Scientist: The target is a DUF4325 domain-containing protein from Streptococcus: MTILFVKDIIGDTLAVTADKGERVFKILKTNIENNEQTTLDFEGITDLISAFSNTALGQLYDVADADTLNRLIKVNPDTLHPSDRRTIDRSIKNSKNKREKDREFRKRLAEKMDSELNI

The starting antibody Fv, numbered sequentially along its heavy (HC) and light (LC) chains, is: VH: EVQLVQSGAEVKKPGSSVKVSCKASGYTFTDYYLHWVRQAPGQGLEWIGEILPEFNWIKYNQKFKDRATLTVDKSTSTAYMELSSLRSEDTAVYYCARALVELDVPAGDVWGQGTLVTVSS VL: DIQMTQSPSSVSASVGDRVTITCKASQSVRNYLAWYQQKPGKSPKLLIYKVGNLASGVPSRFSDSGSGTDFTLTISSLQPEDFATYFCQQDYSYPYTFGGGTKVEIK

Here is the predicted structure of the unmutated complex.
């Protein structure tokens, strides 16, 4: 439905910094909160690295669950160089794994604190 | 062991469709791109497309985009390639191949045994 | 599409010979170039990826070189099991494309 041209959002052909990733993330977050489907278009992007994709896309797992993100966030595959797709894939996979481990750690910590007598 | 086992040979008539399966074992199926490549008799190799099973992310060679369909069944660790509107020039051995998981390297590390599809009247 | 041109189309050589196969891309693929070996009736086998990276279990007599558009595969001392057709593939840009192949035959 809504198409975001990443080059226009970041004002550059180089998607290589966390602050540029944050610009994209903020728009996606708002659209997710409004239950609006967004397709990312990478036409004209010549470089993309994990500092950008971790912030723009990896961070979305703090906003919504995987099922919601898969429904609402699309990437136009025809606008990505193969290496950039794989960089995005790694950012998403790493973020999912980190969130899962963090939930397990917090659960174990909460269970340990509950088992201690502190009343 | 990492293995890709493909479905058996098929003989098809022009205008029909074929669906080739590729069952994966010995690795985490959802973590690797899977490629489809074909080889016509006496000709070279031709890349059809790739799929990442975790997200159903697909890229087709534009030559095949209107006729090829890549799908996966995560529950059985099986990938499928369907080619429609078959012609005699689609007679080929069809391979699935798992991409090597390294940075910037999509090369096919493990290959299926191949599936011969013969299109004849 | 990036065209990959291999030469020669075939070569006859003796066991122990040094064999060199070339692969030329129609535009730069940087170092995103792989080499495969294929024996009759078998699937391709990855030999080398991203120029200079030998795949697991591949003998050290196989090596490659090149960058940009011009690439070579070298077999330093041909063995009887090296009878095969060899393909290059660029994996830099979609669609991934292969060279036409080079058949290596023993005299």
């Amino acid at each position: 439905m809504t198409i975001l041209f990443v080059k226009d959002i970041i004002g550059d052909t180089l998607a290589v910094t966390a602050d540029k990733g944050e610009r994209v993330f903020k728009i996606l977050k708002t659209n997710i909160e409004n239950n609006e489907q967004t397709t990312l278009d990478f036409e004209g992007i010549t470089d993309l690295i994990s500092a950008f994709s971790n912030t723009a896309l990896g961070q979305l797992y703090d906003v919504a669950d995987a099922d919601t993100l898969n429904r609402l966030i699309k990437v136009n595959p025809d606008t990505l160089h193969p290496s950039d797709r794989r960089t995005i894939d790694r950012s998403i996979k790493n973020s999912k794994n980190k969130r899962e481990k963090d939930r397990e750690f917090r659960k174990r910590l909460a269970e340990k604190m509950d088992s201690e007598l502190n009343i | 062991e990492v293995q890709l086992v493909q479905s058996g040979a098929e003989v098809k008539k022009p205008g029909s469709s074929v669906k080739v399966s590729c069952k994966a074992s010995g690795y985490t199926f959802t973590d690797y791109y899977l490629h489809w490549v074909r080889q016509a008799p006496g000709q070279g190799l031709e890349w059809i497309g790739e799929i990442l099973p975790e997200f159903n992310w697909i890229k087709y060679n534009q030559k095949f985009k209107d006729r090829a369909t890549l799908t996966v069944d995560k529950s059985t660790s099986t990938a499928y390639m369907e080619l429609s509107s078959l012609r005699s020039e689609d007679t080929a051995v069809y391979y699935c191949a798992r991409a090597l998981v390294e940075l910037d390297v999509p090369a096919g590390d493990v290959w299926g045994q191949g599936t011969l599809v013969t299109v004849s009247s | 599409d990036i065209q990959m041109t291999q030469s020669p189309s075939s070569v006859s050589a003796s066991v122990g010979d040094r064999v060199t196969i070339t692969c030329k891309a129609s535009q730069s693929v940087r170092n995103y170039l792989a080499w495969y070996q294929q024996k009759p009736g078998k699937s391709p086998k990855l030999l080398i990826y991203k120029v200079g990276n030998l795949a697991s279990g591949v003998p050290s007599r196989f090596s490659d070189s090149g960058s940009g558009t011009d690439f070579t595969l070298t077999i330093s001392s041909l063995q009887p099991e090296d009878f095969a057709t060899y393909f290059c593939q660029q994996d830099y840009s979609y669609p991934y494309t292969f060279g036409g192949g080079t058949k290596v035959e023993i005299k």

None of these binders has been made or assayed, so all structures and binding effects are predictions.

What does LC Tyr94→Lys do?

Colleague: Predicted binding is much weaker. This CDR-L3 tyrosine rests against target Pro82, and with lysine the antibody has no reliable placement. Aromatic rings pair well with proline, so a flexible, charged chain is probably a poor substitute.

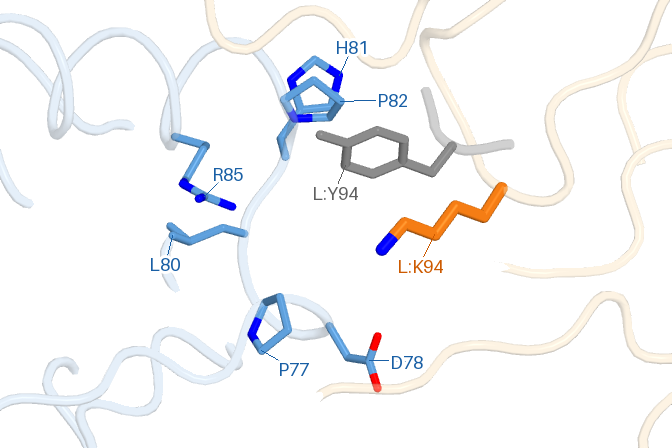
LC Tyr94→Lys near target His81 and Pro82, with the old side chain gray, the new one orange and target residues blue. These views use one predicted model apiece and draw its polar contacts as dashes; the text follows the consensus of the predictions, so the two can differ.

Scientist: And HC Trp57→Tyr, in CDR-H2?

Colleague: The modelled interface deteriorates. Tryptophan lies against target Arg85 and Ile88, while the variant's position is uncertain. The smaller ring may cover that surface less well.

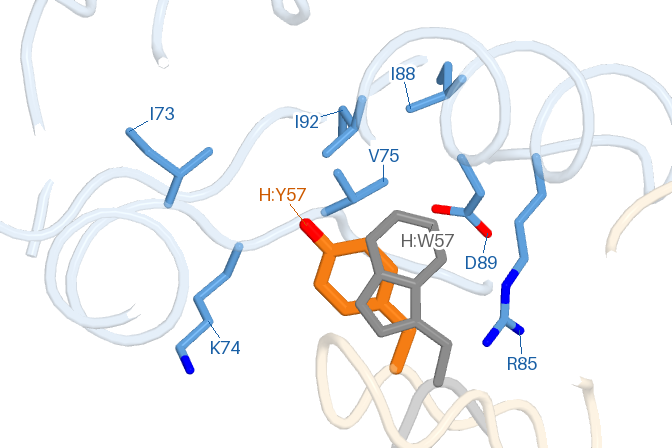
HC Trp57→Tyr beside target Val75, Arg85 and Ile88.

Scientist: What about HC His35→Gln, in CDR-H1?

Colleague: It is predicted to be strongly deleterious, with no dependable binding mode. The histidine only grazes target Arg86, so its target contacts don't explain so large an effect.

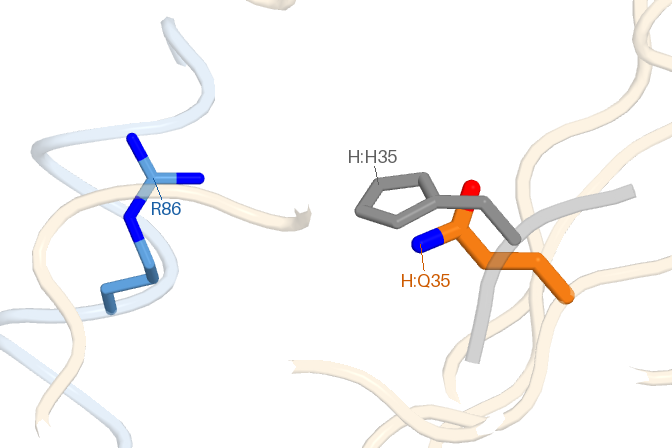
HC His35→Gln with target Arg86.

Scientist: What is the effect of LC Tyr94→Leu?

Colleague: The modelled interface deteriorates sharply. With leucine replacing the ring against target Pro82, no trustworthy arrangement emerges. Hydrophobicity alone seems insufficient here.

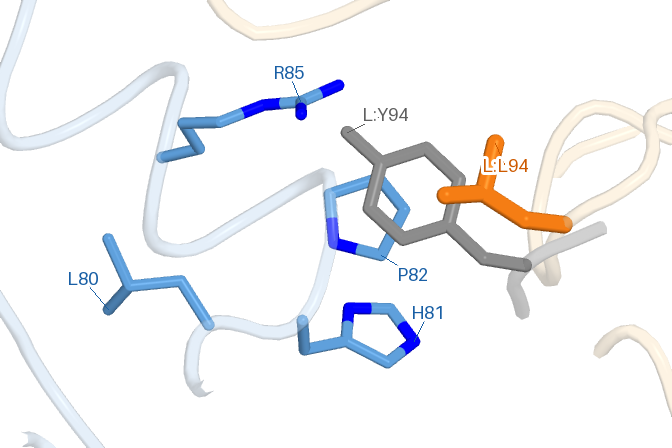
LC Tyr94→Leu near target His81, Pro82 and Arg85.

Scientist: How does HC Glu50→Gln fare?

Colleague: Predicted binding is far weaker, so the starting antibody remains the working design. This CDR-H2 glutamate forms a salt bridge with target Arg86, and the variant has no convincing fit. Glutamine is similar in size but neutral, which suggests the charge matters.

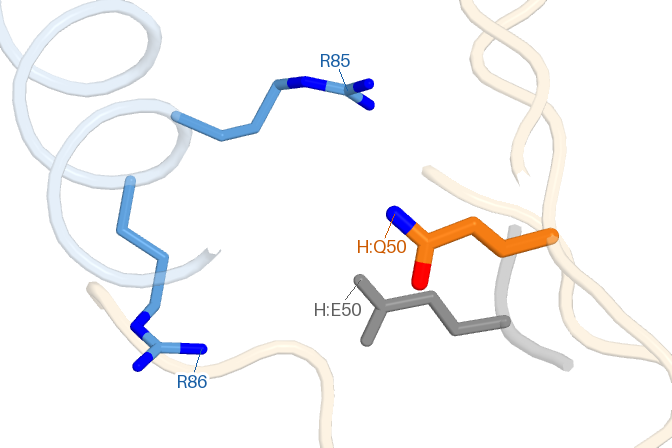
HC Glu50→Gln beside target Arg85 and Arg86.

Scientist: What happens with HC Phe55→Thr, in CDR-H2?

Colleague: The modelled interface improves greatly, and this becomes the working design. Threonine keeps phenylalanine's contact with target Ile92, while HC Glu102 gains packing and a salt bridge with target Lys93. The smaller side chain may let the loops settle more favorably against the helix.

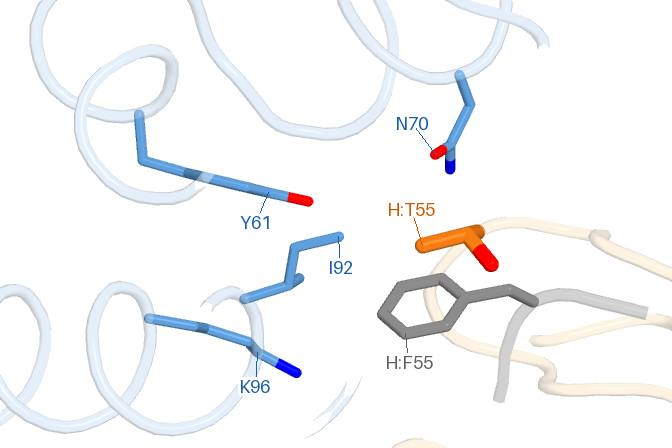
HC Phe55→Thr among target Asn70, Ile92 and Lys96.

Scientist: On that background, what about HC Thr30→Tyr/LC Tyr94→Gln?

Colleague: The pair is predicted to be highly deleterious. HC Thr30, in CDR-H1, has no consistent target contact, LC Tyr94 sits against target Pro82, and the variant cannot be placed reliably. Losing that ring is the likelier cause, given the earlier substitutions, but this step doesn't separate the mutations.

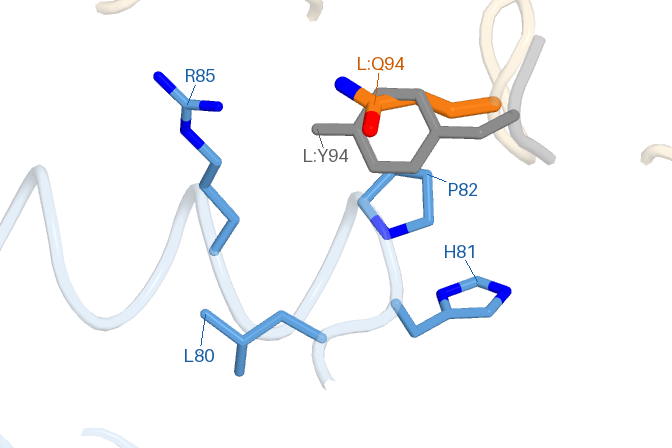
LC Tyr94→Gln laid onto the earlier design's pose, near target His81 and Pro82.

Scientist: And HC Lys59→Val/LC Ser93→Val?

Colleague: Predicted binding is weaker. In CDR-H2, valine keeps the lysine's contact with target Pro77 and adds Arg85, but loses the salt bridge to Asp78. In CDR-L3, serine brushes target Pro82, and valine brushes His81 too. Elsewhere, HC Asp31 gains a salt bridge to target Lys93, HC Tyr33 meets target Arg85, and HC Asp104 gains a backbone hydrogen bond with target Arg86. The lost charge pair may outweigh these gains, though neither mutation is isolated.

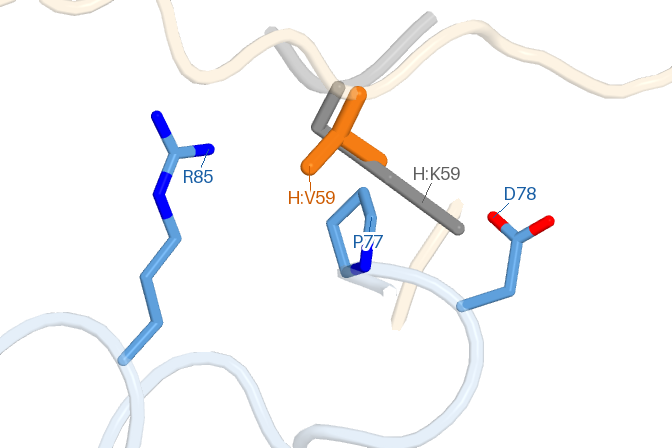
HC Lys59→Val beside target Pro77, Asp78 and Arg85.

Scientist: How does LC Tyr94→Lys behave with HC Thr55 present?

Colleague: Again the modelled interface deteriorates severely. The ring against target Pro82 is gone and the binding mode is unresolved, so the preference for tyrosine appears to hold in both backgrounds.

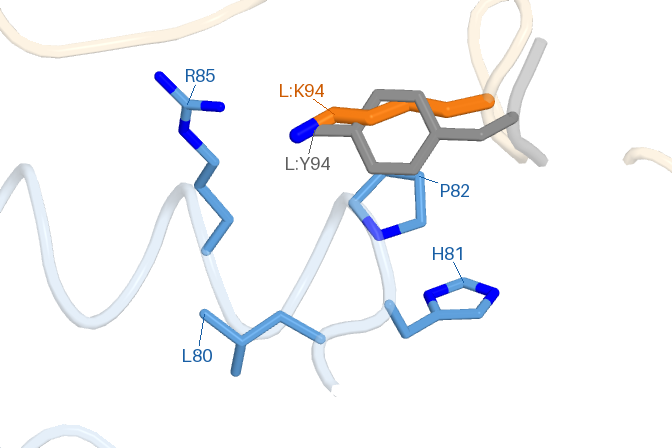
LC Tyr94→Lys laid onto the earlier design's pose, near target Pro82 and Arg85.

Scientist: What does HC Glu54→Leu do, in CDR-H2?

Colleague: Predicted binding is stronger, and the mutation joins HC Thr55 in the working design. Glutamate packs and forms a salt bridge with target Lys96, and makes a backbone hydrogen bond with target Asn70. Leucine instead lies against target Lys93 and Lys96. Lysines have long hydrocarbon stems, and covering them may be worth more than an exposed charge pair.

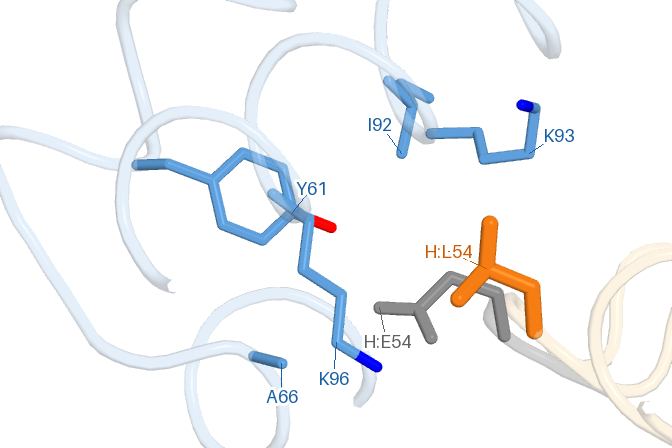
HC Glu54→Leu near target Ile92, Lys93 and Lys96.

Scientist: And HC Trp57→Tyr in this setting?

Colleague: It is predicted to be deleterious, so tryptophan stays. Here tryptophan contacts target Val75 and makes a backbone hydrogen bond with Arg85. Tyrosine trades those for packing against target Pro77 and Arg85. The larger indole seems to suit this patch better.

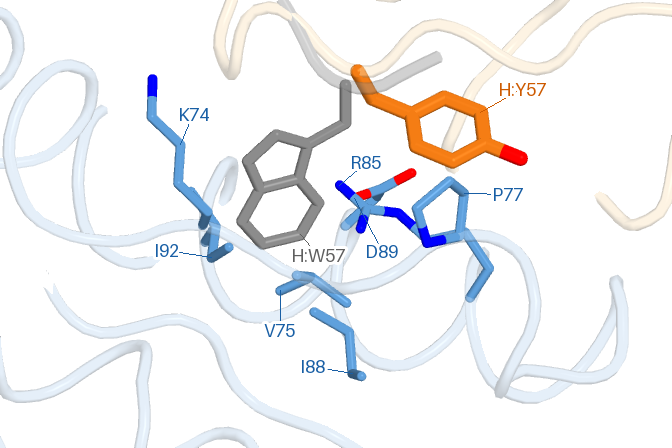
HC Trp57→Tyr among target Val75, Pro77 and Arg85.

Scientist: What about HC Tyr33→Trp, in CDR-H1?

Colleague: Predicted binding is much weaker. Tyrosine lies against target Arg85 and Arg86 and hydrogen-bonds to Asp89, whereas the variant finds no dependable fit. Tryptophan may be too bulky for the space.

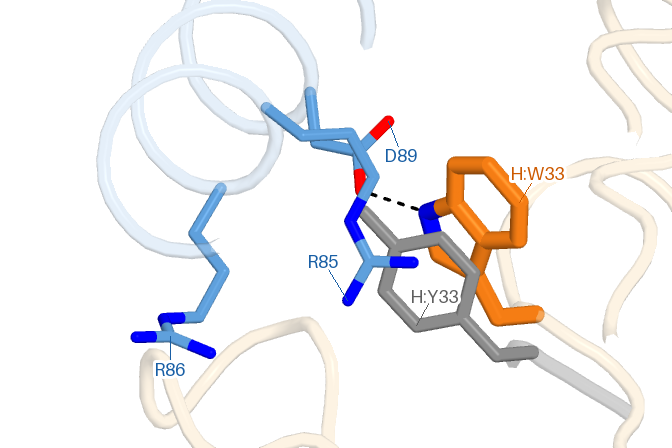
HC Tyr33→Trp with target Arg85, Arg86 and Asp89.

Scientist: And HC Leu52→Lys, in CDR-H2?

Colleague: The modelled interface deteriorates greatly. Leucine rests on target Asp89, and with lysine the complex is poorly defined. Although lysine could in principle pair with aspartate, burying its charge near target Arg85 may cost too much.

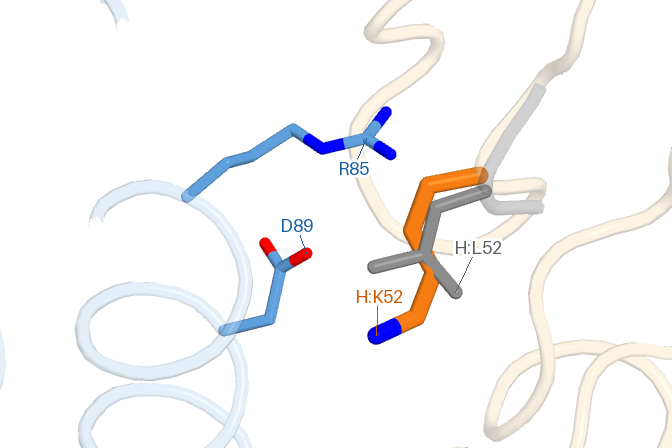
HC Leu52→Lys beside target Arg85 and Asp89.

Scientist: What comes of HC Leu100→Asp/HC Val105→Ser, in CDR-H3?

Colleague: The pair is predicted to be beneficial, and both enter the working design. Position 100 has no persistent target contact before or after, and position 105 goes from none to skimming target Arg86. Nearby, HC Leu103 leaves target Asp89, Arg90 and Lys93, while HC Val101 takes up Asp89 and Arg90. HC Leu54 also reaches target Ile92. The polar residues may reshape the loop, but neither can be credited alone.

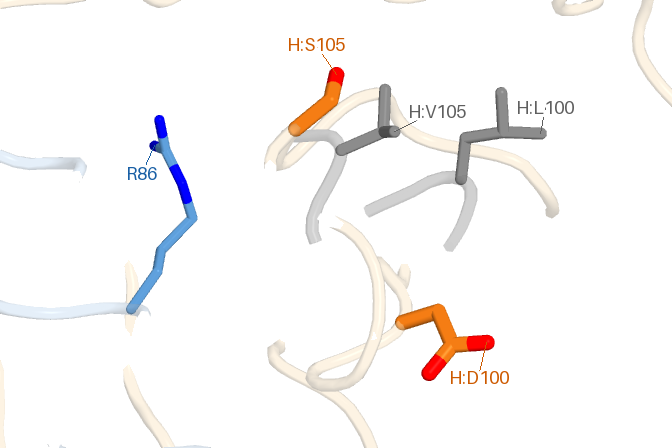
HC Leu100→Asp/HC Val105→Ser with target Arg86.

Scientist: How about HC Tyr33→Leu?

Colleague: Predicted binding is about the same, and the working design keeps tyrosine. Its packing and hydrogen bond with target Asp89 give way to glancing contacts with Arg85 and Asp89. HC Leu54 also loses target Lys93, and LC Tyr96 loses its hydrogen bond to target Arg86. The contacts don't explain why this costs so little, but the result suggests that tryptophan's problem is bulk rather than the missing hydroxyl.

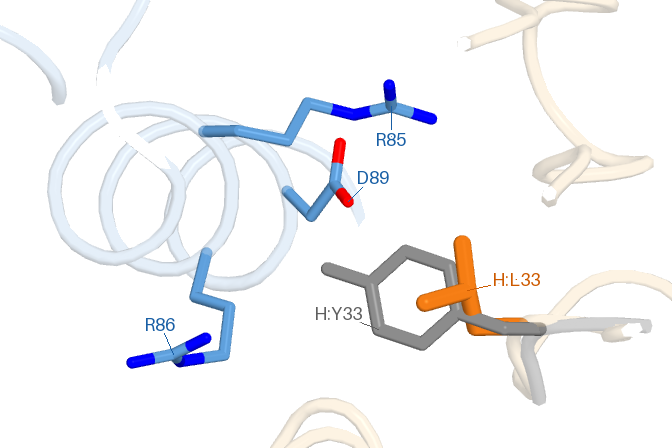
HC Tyr33→Leu near target Arg85, Arg86 and Asp89.

Scientist: And LC Tyr32→Thr, in CDR-L1?

Colleague: It is predicted to be neutral and is not carried forward. Tyrosine only brushes target Ser83 and Arg86, and threonine makes no lasting contact. The hydrogen bond from LC Tyr96 to target Arg86 disappears again, so it may contribute little.

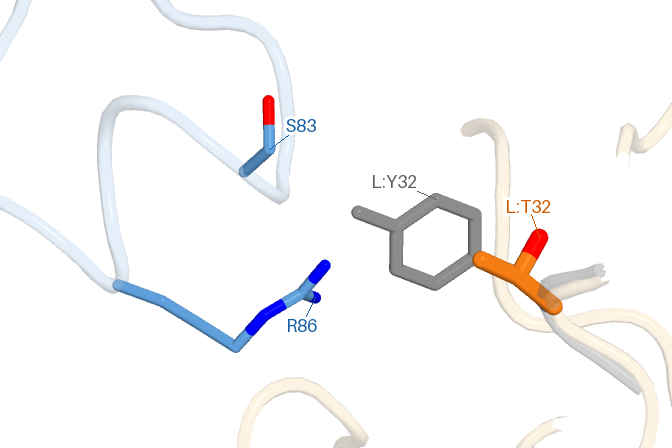
LC Tyr32→Thr beside target Ser83 and Arg86.

Scientist: Which design is best overall?

Colleague: The one carrying HC Glu54→Leu/Phe55→Thr/Leu100→Asp/Val105→Ser. Its interface is modelled with confidence, and its predicted binding is far stronger than the starting antibody's: VH: EVQLVQSGAEVKKPGSSVKVSCKASGYTFTDYYLHWVRQAPGQGLEWIGEILPLTNWIKYNQKFKDRATLTVDKSTSTAYMELSSLRSEDTAVYYCARADVELDSPAGDVWGQGTLVTVSS VL: DIQMTQSPSSVSASVGDRVTITCKASQSVRNYLAWYQQKPGKSPKLLIYKVGNLASGVPSRFSDSGSGTDFTLTISSLQPEDFATYFCQQDYSYPYTFGGGTKVEIK

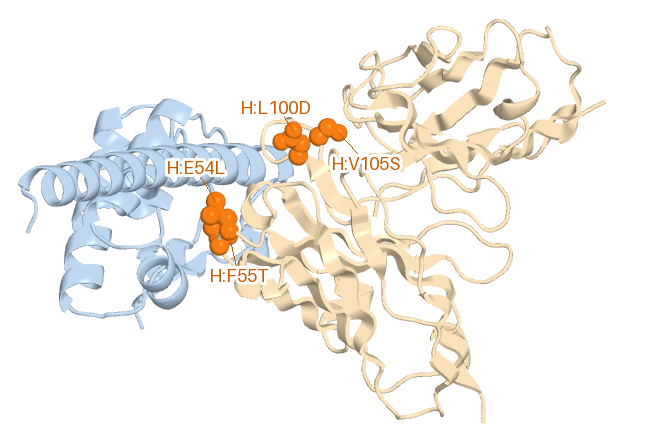
The whole final complex, with the target pale blue, the binder pale orange and side chains that differ from the start as orange spheres.

Scientist: So what does this target want from a binder?

Colleague: The predictions favor aromatic packing and matched charges. LC Tyr92, Tyr94 and Tyr96 cover target His81 and Pro82, while HC Trp57 spans target Val75, Ile88 and Ile92. In the best design, HC Glu50, Glu102 and Asp104 pair with target Arg85, Lys93 and Arg86, respectively, and HC Lys59 and Lys65 meet target Asp78.

Along the target helix, the predictions favor leucines at HC 52 and 54, a compact threonine at HC 55, and the polar HC Asp100 and Ser105 together, with HC Val101 doing the packing. HC 33 accepts tyrosine or leucine. They argue against replacing LC Tyr94, shrinking HC Trp57 to tyrosine, and placing glutamine at HC 35 or 50, tryptophan at HC 33 or lysine at HC 52.